# Shaping a minibinder against a dinitrogenase cofactor biosynthesis protein

The starting design is a 66-residue minibinder that rests its first two helices against its target, a bacterial dinitrogenase iron-molybdenum cofactor biosynthesis protein. All structures and binding outcomes here are computed predictions, and none comes from an experiment.

Target sequence: MRIAFTVFDKDKMIIDESFGRAKLFLVYDSGEKKWEEFENVQNFKAPQGAGLQAAQTIINANVDVVISKNIGPKAFNLLRSQNIKIYTTDEKDIKIVLKLFLEGKLEELKDPNQFGMG

Starting design: NLLSDEERAEYFRKMDEPLDAAEKTSNPAEKKAYIRKARRLMNALPRAERGEPGAGAEEEEEEEEQ

The binder's first helix begins beside a target loop, where D5, E6 and A9 meet the target's N43, K45 and A46. Farther along, binder F12 and L19 lie against target L52, while binder D16, D20 and E23 gather around target K74. On the second helix, binder I35, R39, M42 and N43 follow the target helix from N77 to Q82, with M42 also reaching target Q56.

Each round mutates the incumbent, the best design so far, and is judged against it. Mutations always refer to the binder.

## Round 1: F12M/R39K

What happens when F12M is combined with R39K?

Predicted binding is reduced, and the starting design stays. In the incumbent, binder F12 lies against target L52, Q53 and Q56, and R39 against target S81 and Q82. The variant cannot be placed reliably, so its contacts are unknown. Methionine gives up a flat ring and lysine a broad guanidinium group, and either loss could matter.

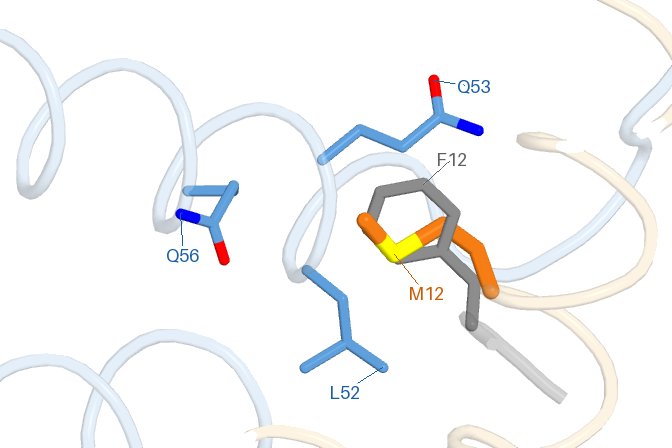
F12M beside target L52, Q53 and Q56, with the old side chain gray, the new one orange and target residues blue. The close-ups each come from a single predicted structure, whose polar contacts are dashed; some don't hold up in repeat predictions, and the text doesn't count them.

## Round 2: R13N/I35S

How does the design respond to R13N/I35S?

The pair is computed to be unfavorable and is dropped. Binder R13 only grazes target K45 and Q48, whereas I35 rests on target N77. A small, polar serine may remove useful packing from the second helix, but the variant has no dependable binding geometry, and R13N could contribute too.

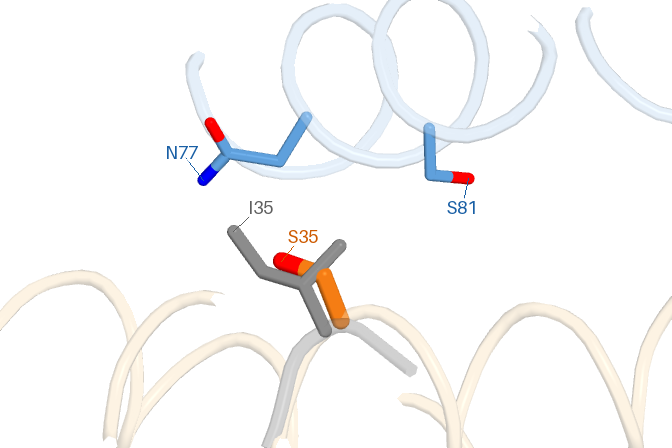
I35S with target N77 and S81.

## Round 3: D5E

Does lengthening an acidic side chain with D5E matter?

Predicted binding is essentially unchanged, so D5 is retained. Both residues hydrogen-bond to target N43 through the backbone. Glutamate adds further hydrogen bonding and packing with that asparagine but gives up the contact with target K45, a trade that may roughly cancel out.

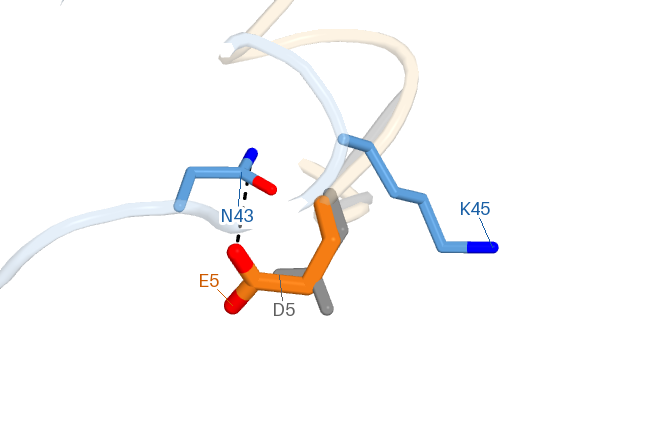
D5E near target N43 and K45.

## Round 4: D5E/E6D

What if neighboring acids swap places, as in D5E/E6D?

The predicted effect is about neutral, and the incumbent stands. Binder E5 keeps the backbone hydrogen bond to target N43 without resting on target K45. The shorter D6 still lies against that lysine and forms a salt bridge with it, so either acid appears to serve in this setting.

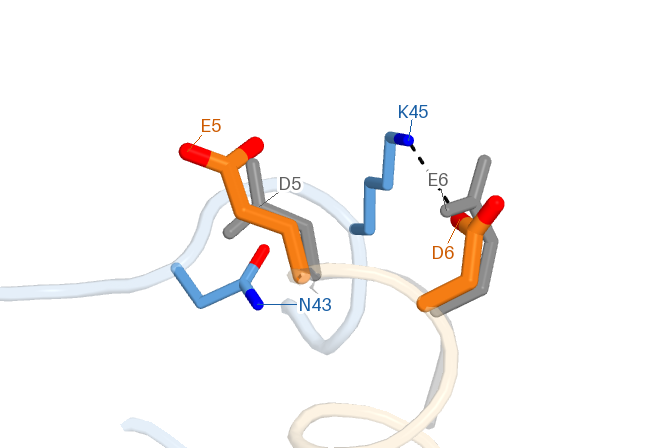
D5E/E6D alongside target N43 and K45.

## Round 5: E23L/L45R

What comes of pairing E23L with L45R?

The variant is predicted to bind more weakly and is set aside. Beforehand, binder E23 sits against target P73 and K74, and L45 brushes target Q56; afterward, the arrangement is uncertain. Removing an acid and adding an arginine makes the binder more positive, which may suit this lysine-bearing site poorly.

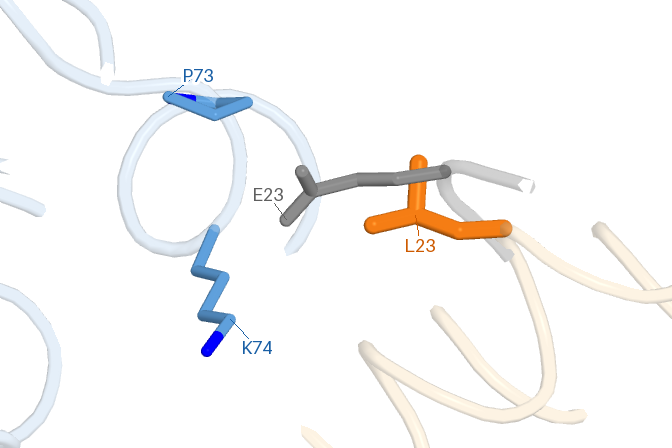
E23L with target P73 and K74, the variant superimposed on the earlier design's pose.

## Round 6: A21L

Does the larger side chain of A21L make a difference?

Predicted binding stays about level, and alanine is kept. Neither residue makes lasting contact with the target from this spot on the first helix, so the added hydrophobic surface probably has nothing to engage.

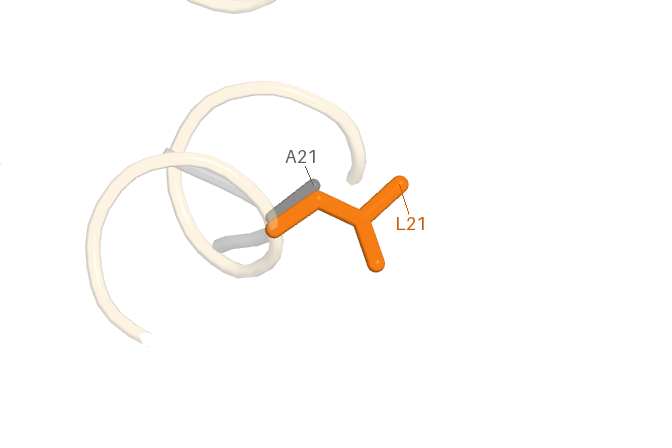
A21L, with no target residue near enough to draw.

## Round 7: L45F

How does L45F fare?

Its predicted effect is negative, so L45 remains. The leucine makes only glancing contact with target Q56 from the second helix. A rigid aromatic ring may be hard to accommodate there, although the variant yields no trustworthy complex in which to check.

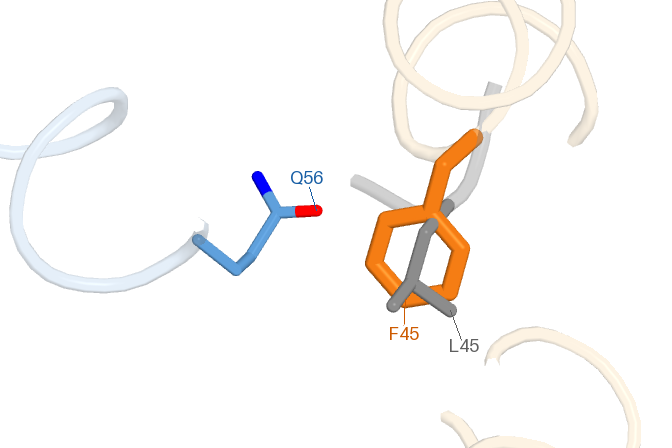
L45F next to target Q56.

## Round 8: E6Q/L19M

What do E6Q and L19M do together?

They reduce predicted binding, and neither is kept. Binder E6 forms a salt bridge with target K45, while L19 nestles against target L52 and K74. Glutamine cannot supply the charge, and methionine is more flexible than branched leucine. Either could explain the decline, since the new contacts are unresolved.

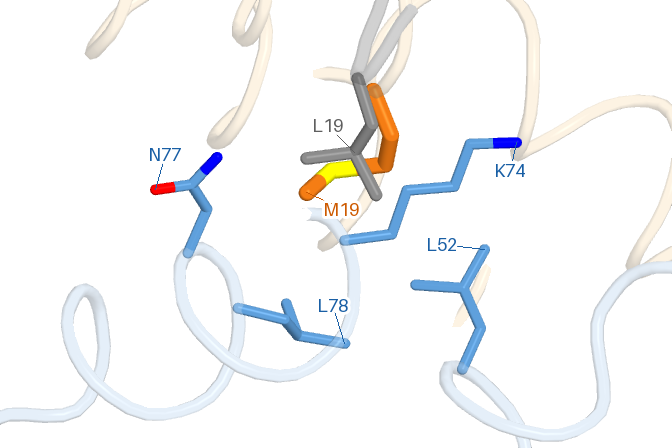
L19M among target L52, K74, N77 and L78.

## Round 9: M42F/L45Q

How does the second helix take M42F/L45Q?

This combination is computed to be unfavorable, leaving the incumbent in place. Binder M42 fits against target Q56 and L78, with L45 at the fringe of the same glutamine. No convincing placement emerges for the variant. Phenylalanine may fit less readily than pliable methionine, or the polar replacement for leucine may be responsible.

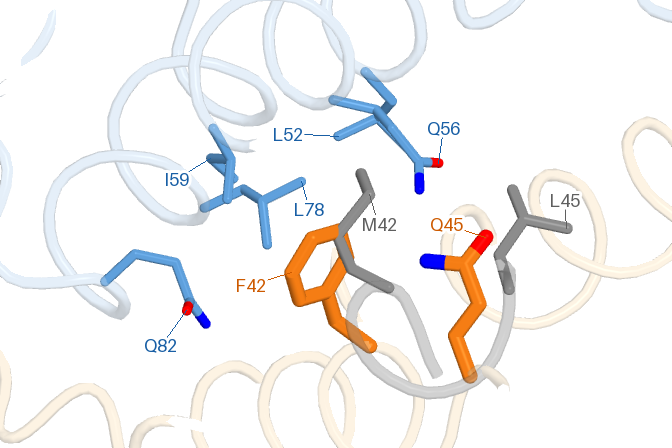
M42F/L45Q with target L52, Q56, I59, L78 and Q82.

## Round 10: R8E/M15F

What follows from R8E/M15F on the first helix?

Weaker binding is predicted, and the pair is discarded. Binder R8 only skims target N43, as M15 does target L52. Such light contacts do not explain the result, and the variant's position is uncertain. Both the charge reversal and the added bulk are possible causes.

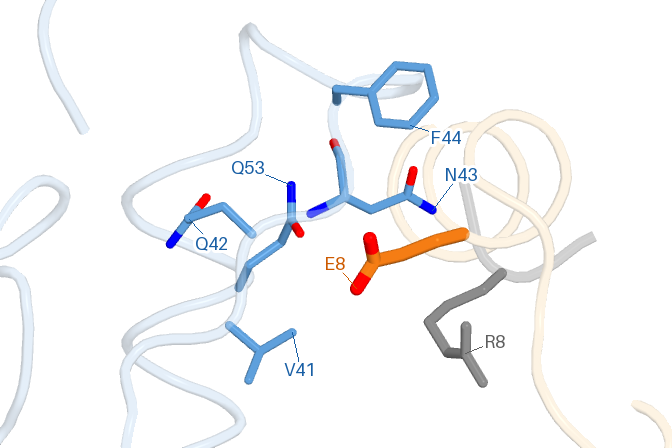
R8E near target V41, Q42, N43, F44 and Q53, the variant overlaid on the earlier design's pose.

## Round 11: I35M

What is the effect of I35M alone?

Predicted binding is reduced, so the binder keeps I35 against target N77. Methionine is also hydrophobic, yet the variant finds no well-defined seat on the target. This suggests that isoleucine's compact, branched shape matters, a reading consistent with the serine variant in round 2.

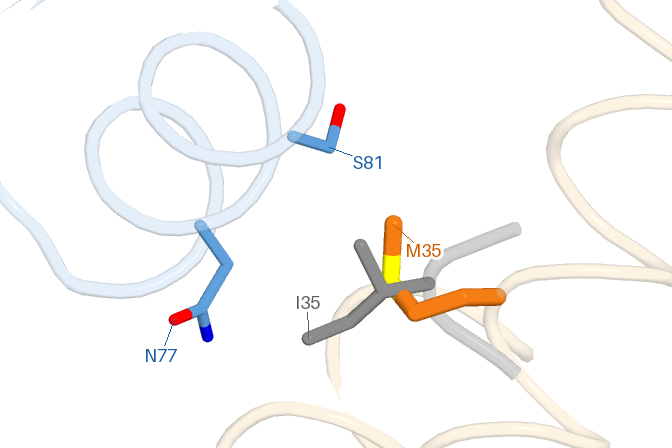
I35M with target N77 and S81, the variant placed on the earlier design's pose.

## Round 12: E6A/F12W

Where does E6A/F12W lead?

The predicted effect is negative, and the starting design continues. Alanine cannot reproduce binder E6's salt bridge to target K45, and tryptophan may be too large for F12's place against target L52, Q53 and Q56. The modelled complex is too uncertain to separate these explanations.

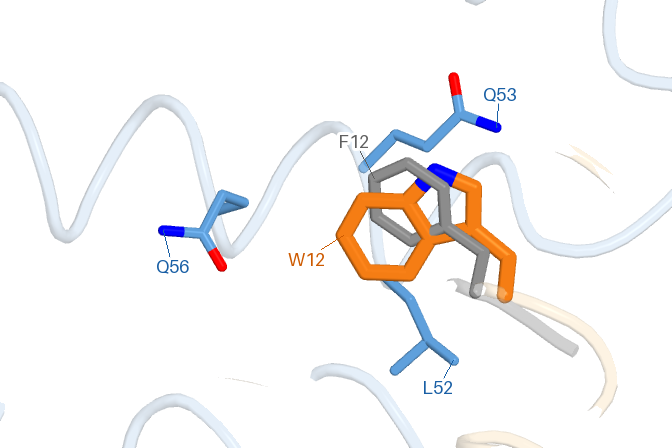
F12W beside target L52, Q53 and Q56.

## Round 13: P46M

What does P46M do in the second helix?

The variant is predicted to bind more tightly and becomes the incumbent. Proline hardly reaches target Q56 and N60, whereas methionine settles against target Q56 and I59. Elsewhere, binder R8 and E49 gain hydrogen bonds to target Q56, and D5 gains packing with target N43. The longer side chain plausibly covers hydrophobic surface on the isoleucine, and removing proline may also steady the helix.

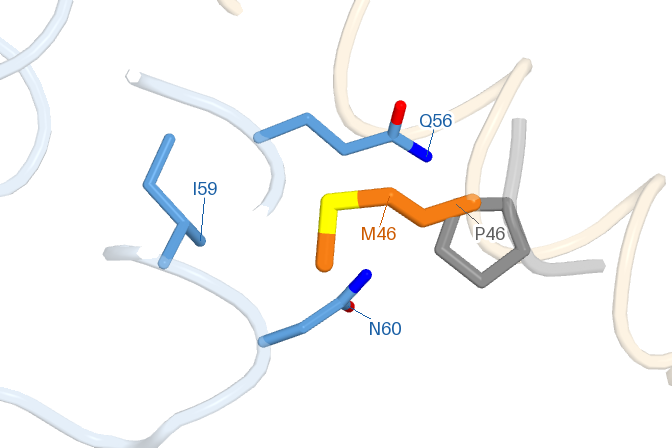
P46M with target Q56, I59 and N60.

## Round 14: M15V

How does M15V compare with the new incumbent?

It is computed to be unfavorable, and M15 stays. That methionine now rests on target L52, but so does valine, so the contacts alone give no explanation. Valine's shorter reach and lower preference for helices are both candidates.

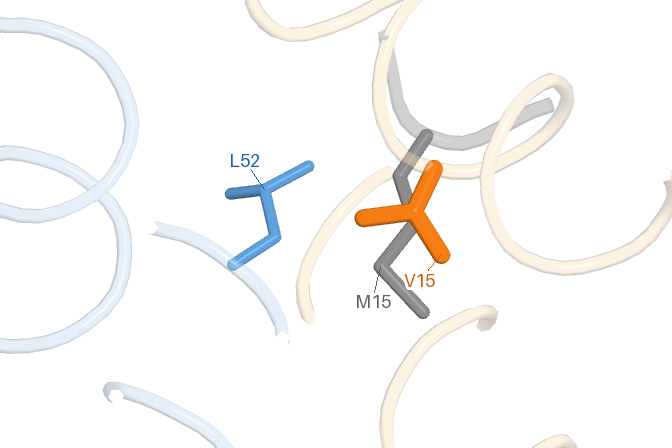
M15V next to target L52.

## Round 15: R8Q/D16S

What happens when R8Q/D16S replaces charged residues with neutral ones?

Predicted binding is improved, and both mutations join P46M. Binder position 8 switches its hydrogen bond from target Q56 to target N43. S16 gives up aspartate's salt bridge and only grazes target L52 and K74, but binder E23 now pairs with that lysine. The loop bond may help while the replacement salt bridge offsets the loss, though neither mutation is tested alone.

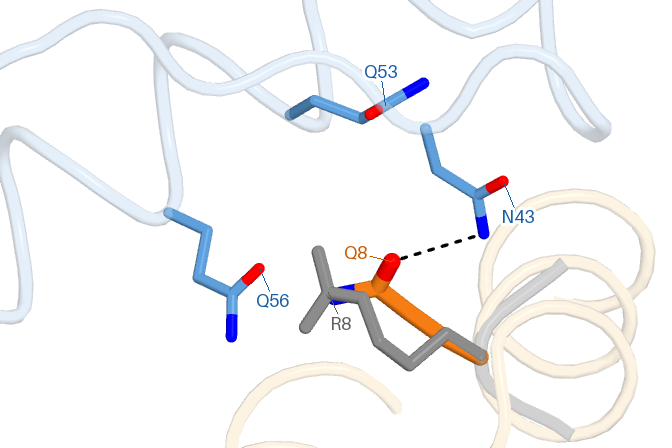
R8Q among target N43, Q53 and Q56.

## Round 16: L2F/L45K

What results from exchanging leucines through L2F/L45K?

The predicted effect is negative, so both leucines remain. Binder position 2, in a loop, has no persistent target contact either way. The new lysine turns a faint touch on target Q56 into a hydrogen bond, but binder Q8 loses its bond to target N43, and M46 loses packing it has with target N60 in the incumbent. The local gain seems to be outweighed.

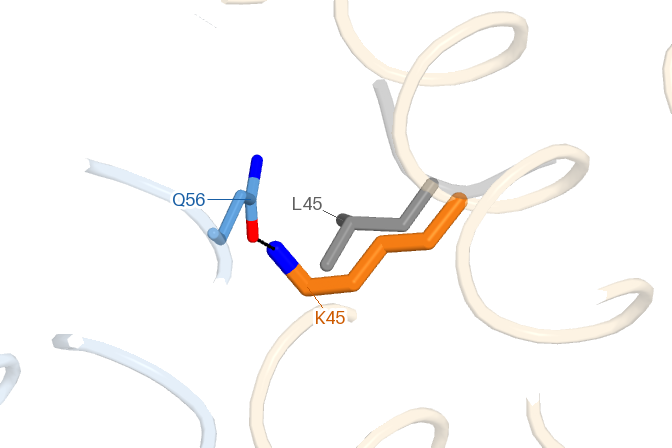
Binder L45K beside target Q56.

## Round 17: L45Q/R50E

How does L45Q/R50E play out?

Predicted binding is sharply reduced, and the pair is rejected. Binder L45 and R50 lightly touch target Q56 and N60, respectively, while their replacements hold no steady contact. Binder Y11 and F12 pick up contacts with target Q56, and M15 with target L78. Meanwhile, binder N43 loses its hydrogen bond to target Q82, M46 its packing with target Q56, and D5 its packing with target N43. Such scattered changes suggest that the whole binder shifts.

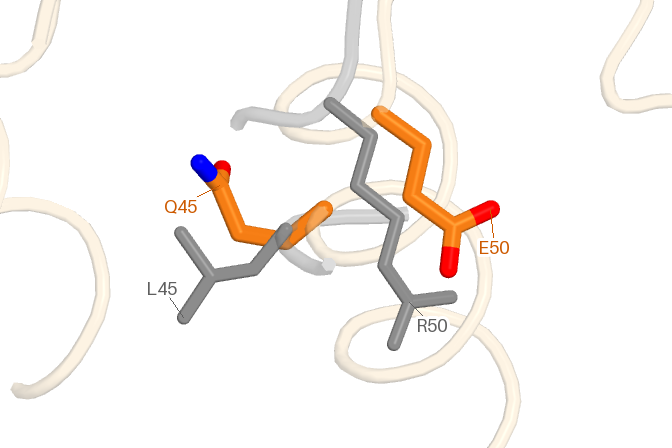
L45Q/R50E, with the old binder overlaid on the new pose and no target residue close enough to draw.

## Round 18: P18A/E61A

What do the alanines of P18A/E61A bring?

The pair is computed to be favorable and is carried forward. Neither position, in the first and third helices respectively, makes steady target contact before or after. Binder S16 gains a hydrogen bond to target K74 as E23 loses its salt bridge there. The benefit appears indirect: replacing proline may regularize the first helix, though E61A could also contribute.

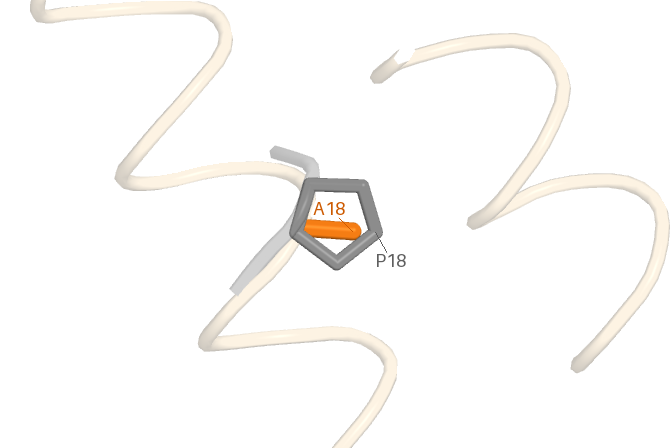
P18A, with no target residue within drawing range.

## Round 19: E6D/Q8F

How does the incumbent respond to E6D/Q8F?

The variant is predicted to bind far more weakly and is not adopted. Binder F8 lies against target N43, A46 and Q53 but lacks glutamine's hydrogen bond, and D6 loses hold of target K45. Binder D5 also loses its backbone bond and packing with target N43, and F12 its contact with target A46. Because D6 keeps its salt bridge in round 4, the ring may be displacing these loop contacts, although the two backgrounds differ.

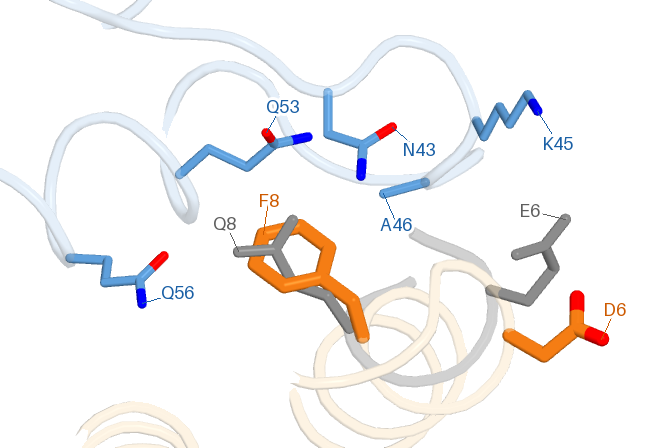
E6D/Q8F with target N43, K45, A46, Q53 and Q56.

## The resulting design and what the target wants

The best design is the incumbent from round 18, carrying R8Q/D16S/P18A/P46M/E61A. Its predicted binding is greatly improved over the start, and its interface is modelled with confidence.

Final design: NLLSDEEQAEYFRKMSEALDAAEKTSNPAEKKAYIRKARRLMNALMRAERGEPGAGAEEEAEEEEQ

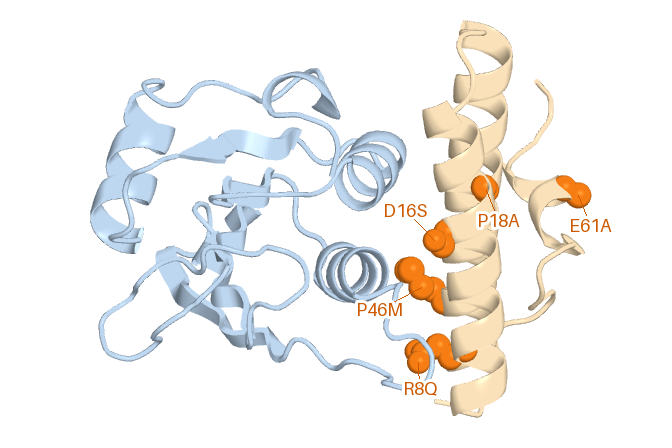
The whole final complex, with the target pale blue, the binder pale orange and side chains that differ from the start as orange spheres.

At the target's N43 to A46 loop, the predictions favor mostly polar partners: an acid at binder position 6 for target K45, a backbone hydrogen bond from position 5, and glutamine at 8, with a small alanine at 9. Around target K74, they favor a salt bridge from binder D20 and accept a neutral hydrogen-bonding serine at 16.

Hydrophobic side chains carry the middle of the interface. The favored design keeps binder F12 and L19 on target L52, I35 on target N77 and M42 on target L78, and prefers methionine to valine at 15. Methionine at binder position 46, reaching target Q56 and I59, is the only predicted gain traced to a single mutation. Around this core, binder R39 lies along target S81 and Q82, while binder N43 and E49 hydrogen-bond to target Q82 and Q56, respectively.

The predictions also favor replacing the prolines at binder positions 46 and, less certainly, 18. They argue against disturbing binder L45 despite its light contact, and against replacing I35. On the weaker evidence of paired mutations, they also discourage neutralizing binder E6, reshaping F12, L19 or M42, and adding aromatic bulk at positions 8 or 15.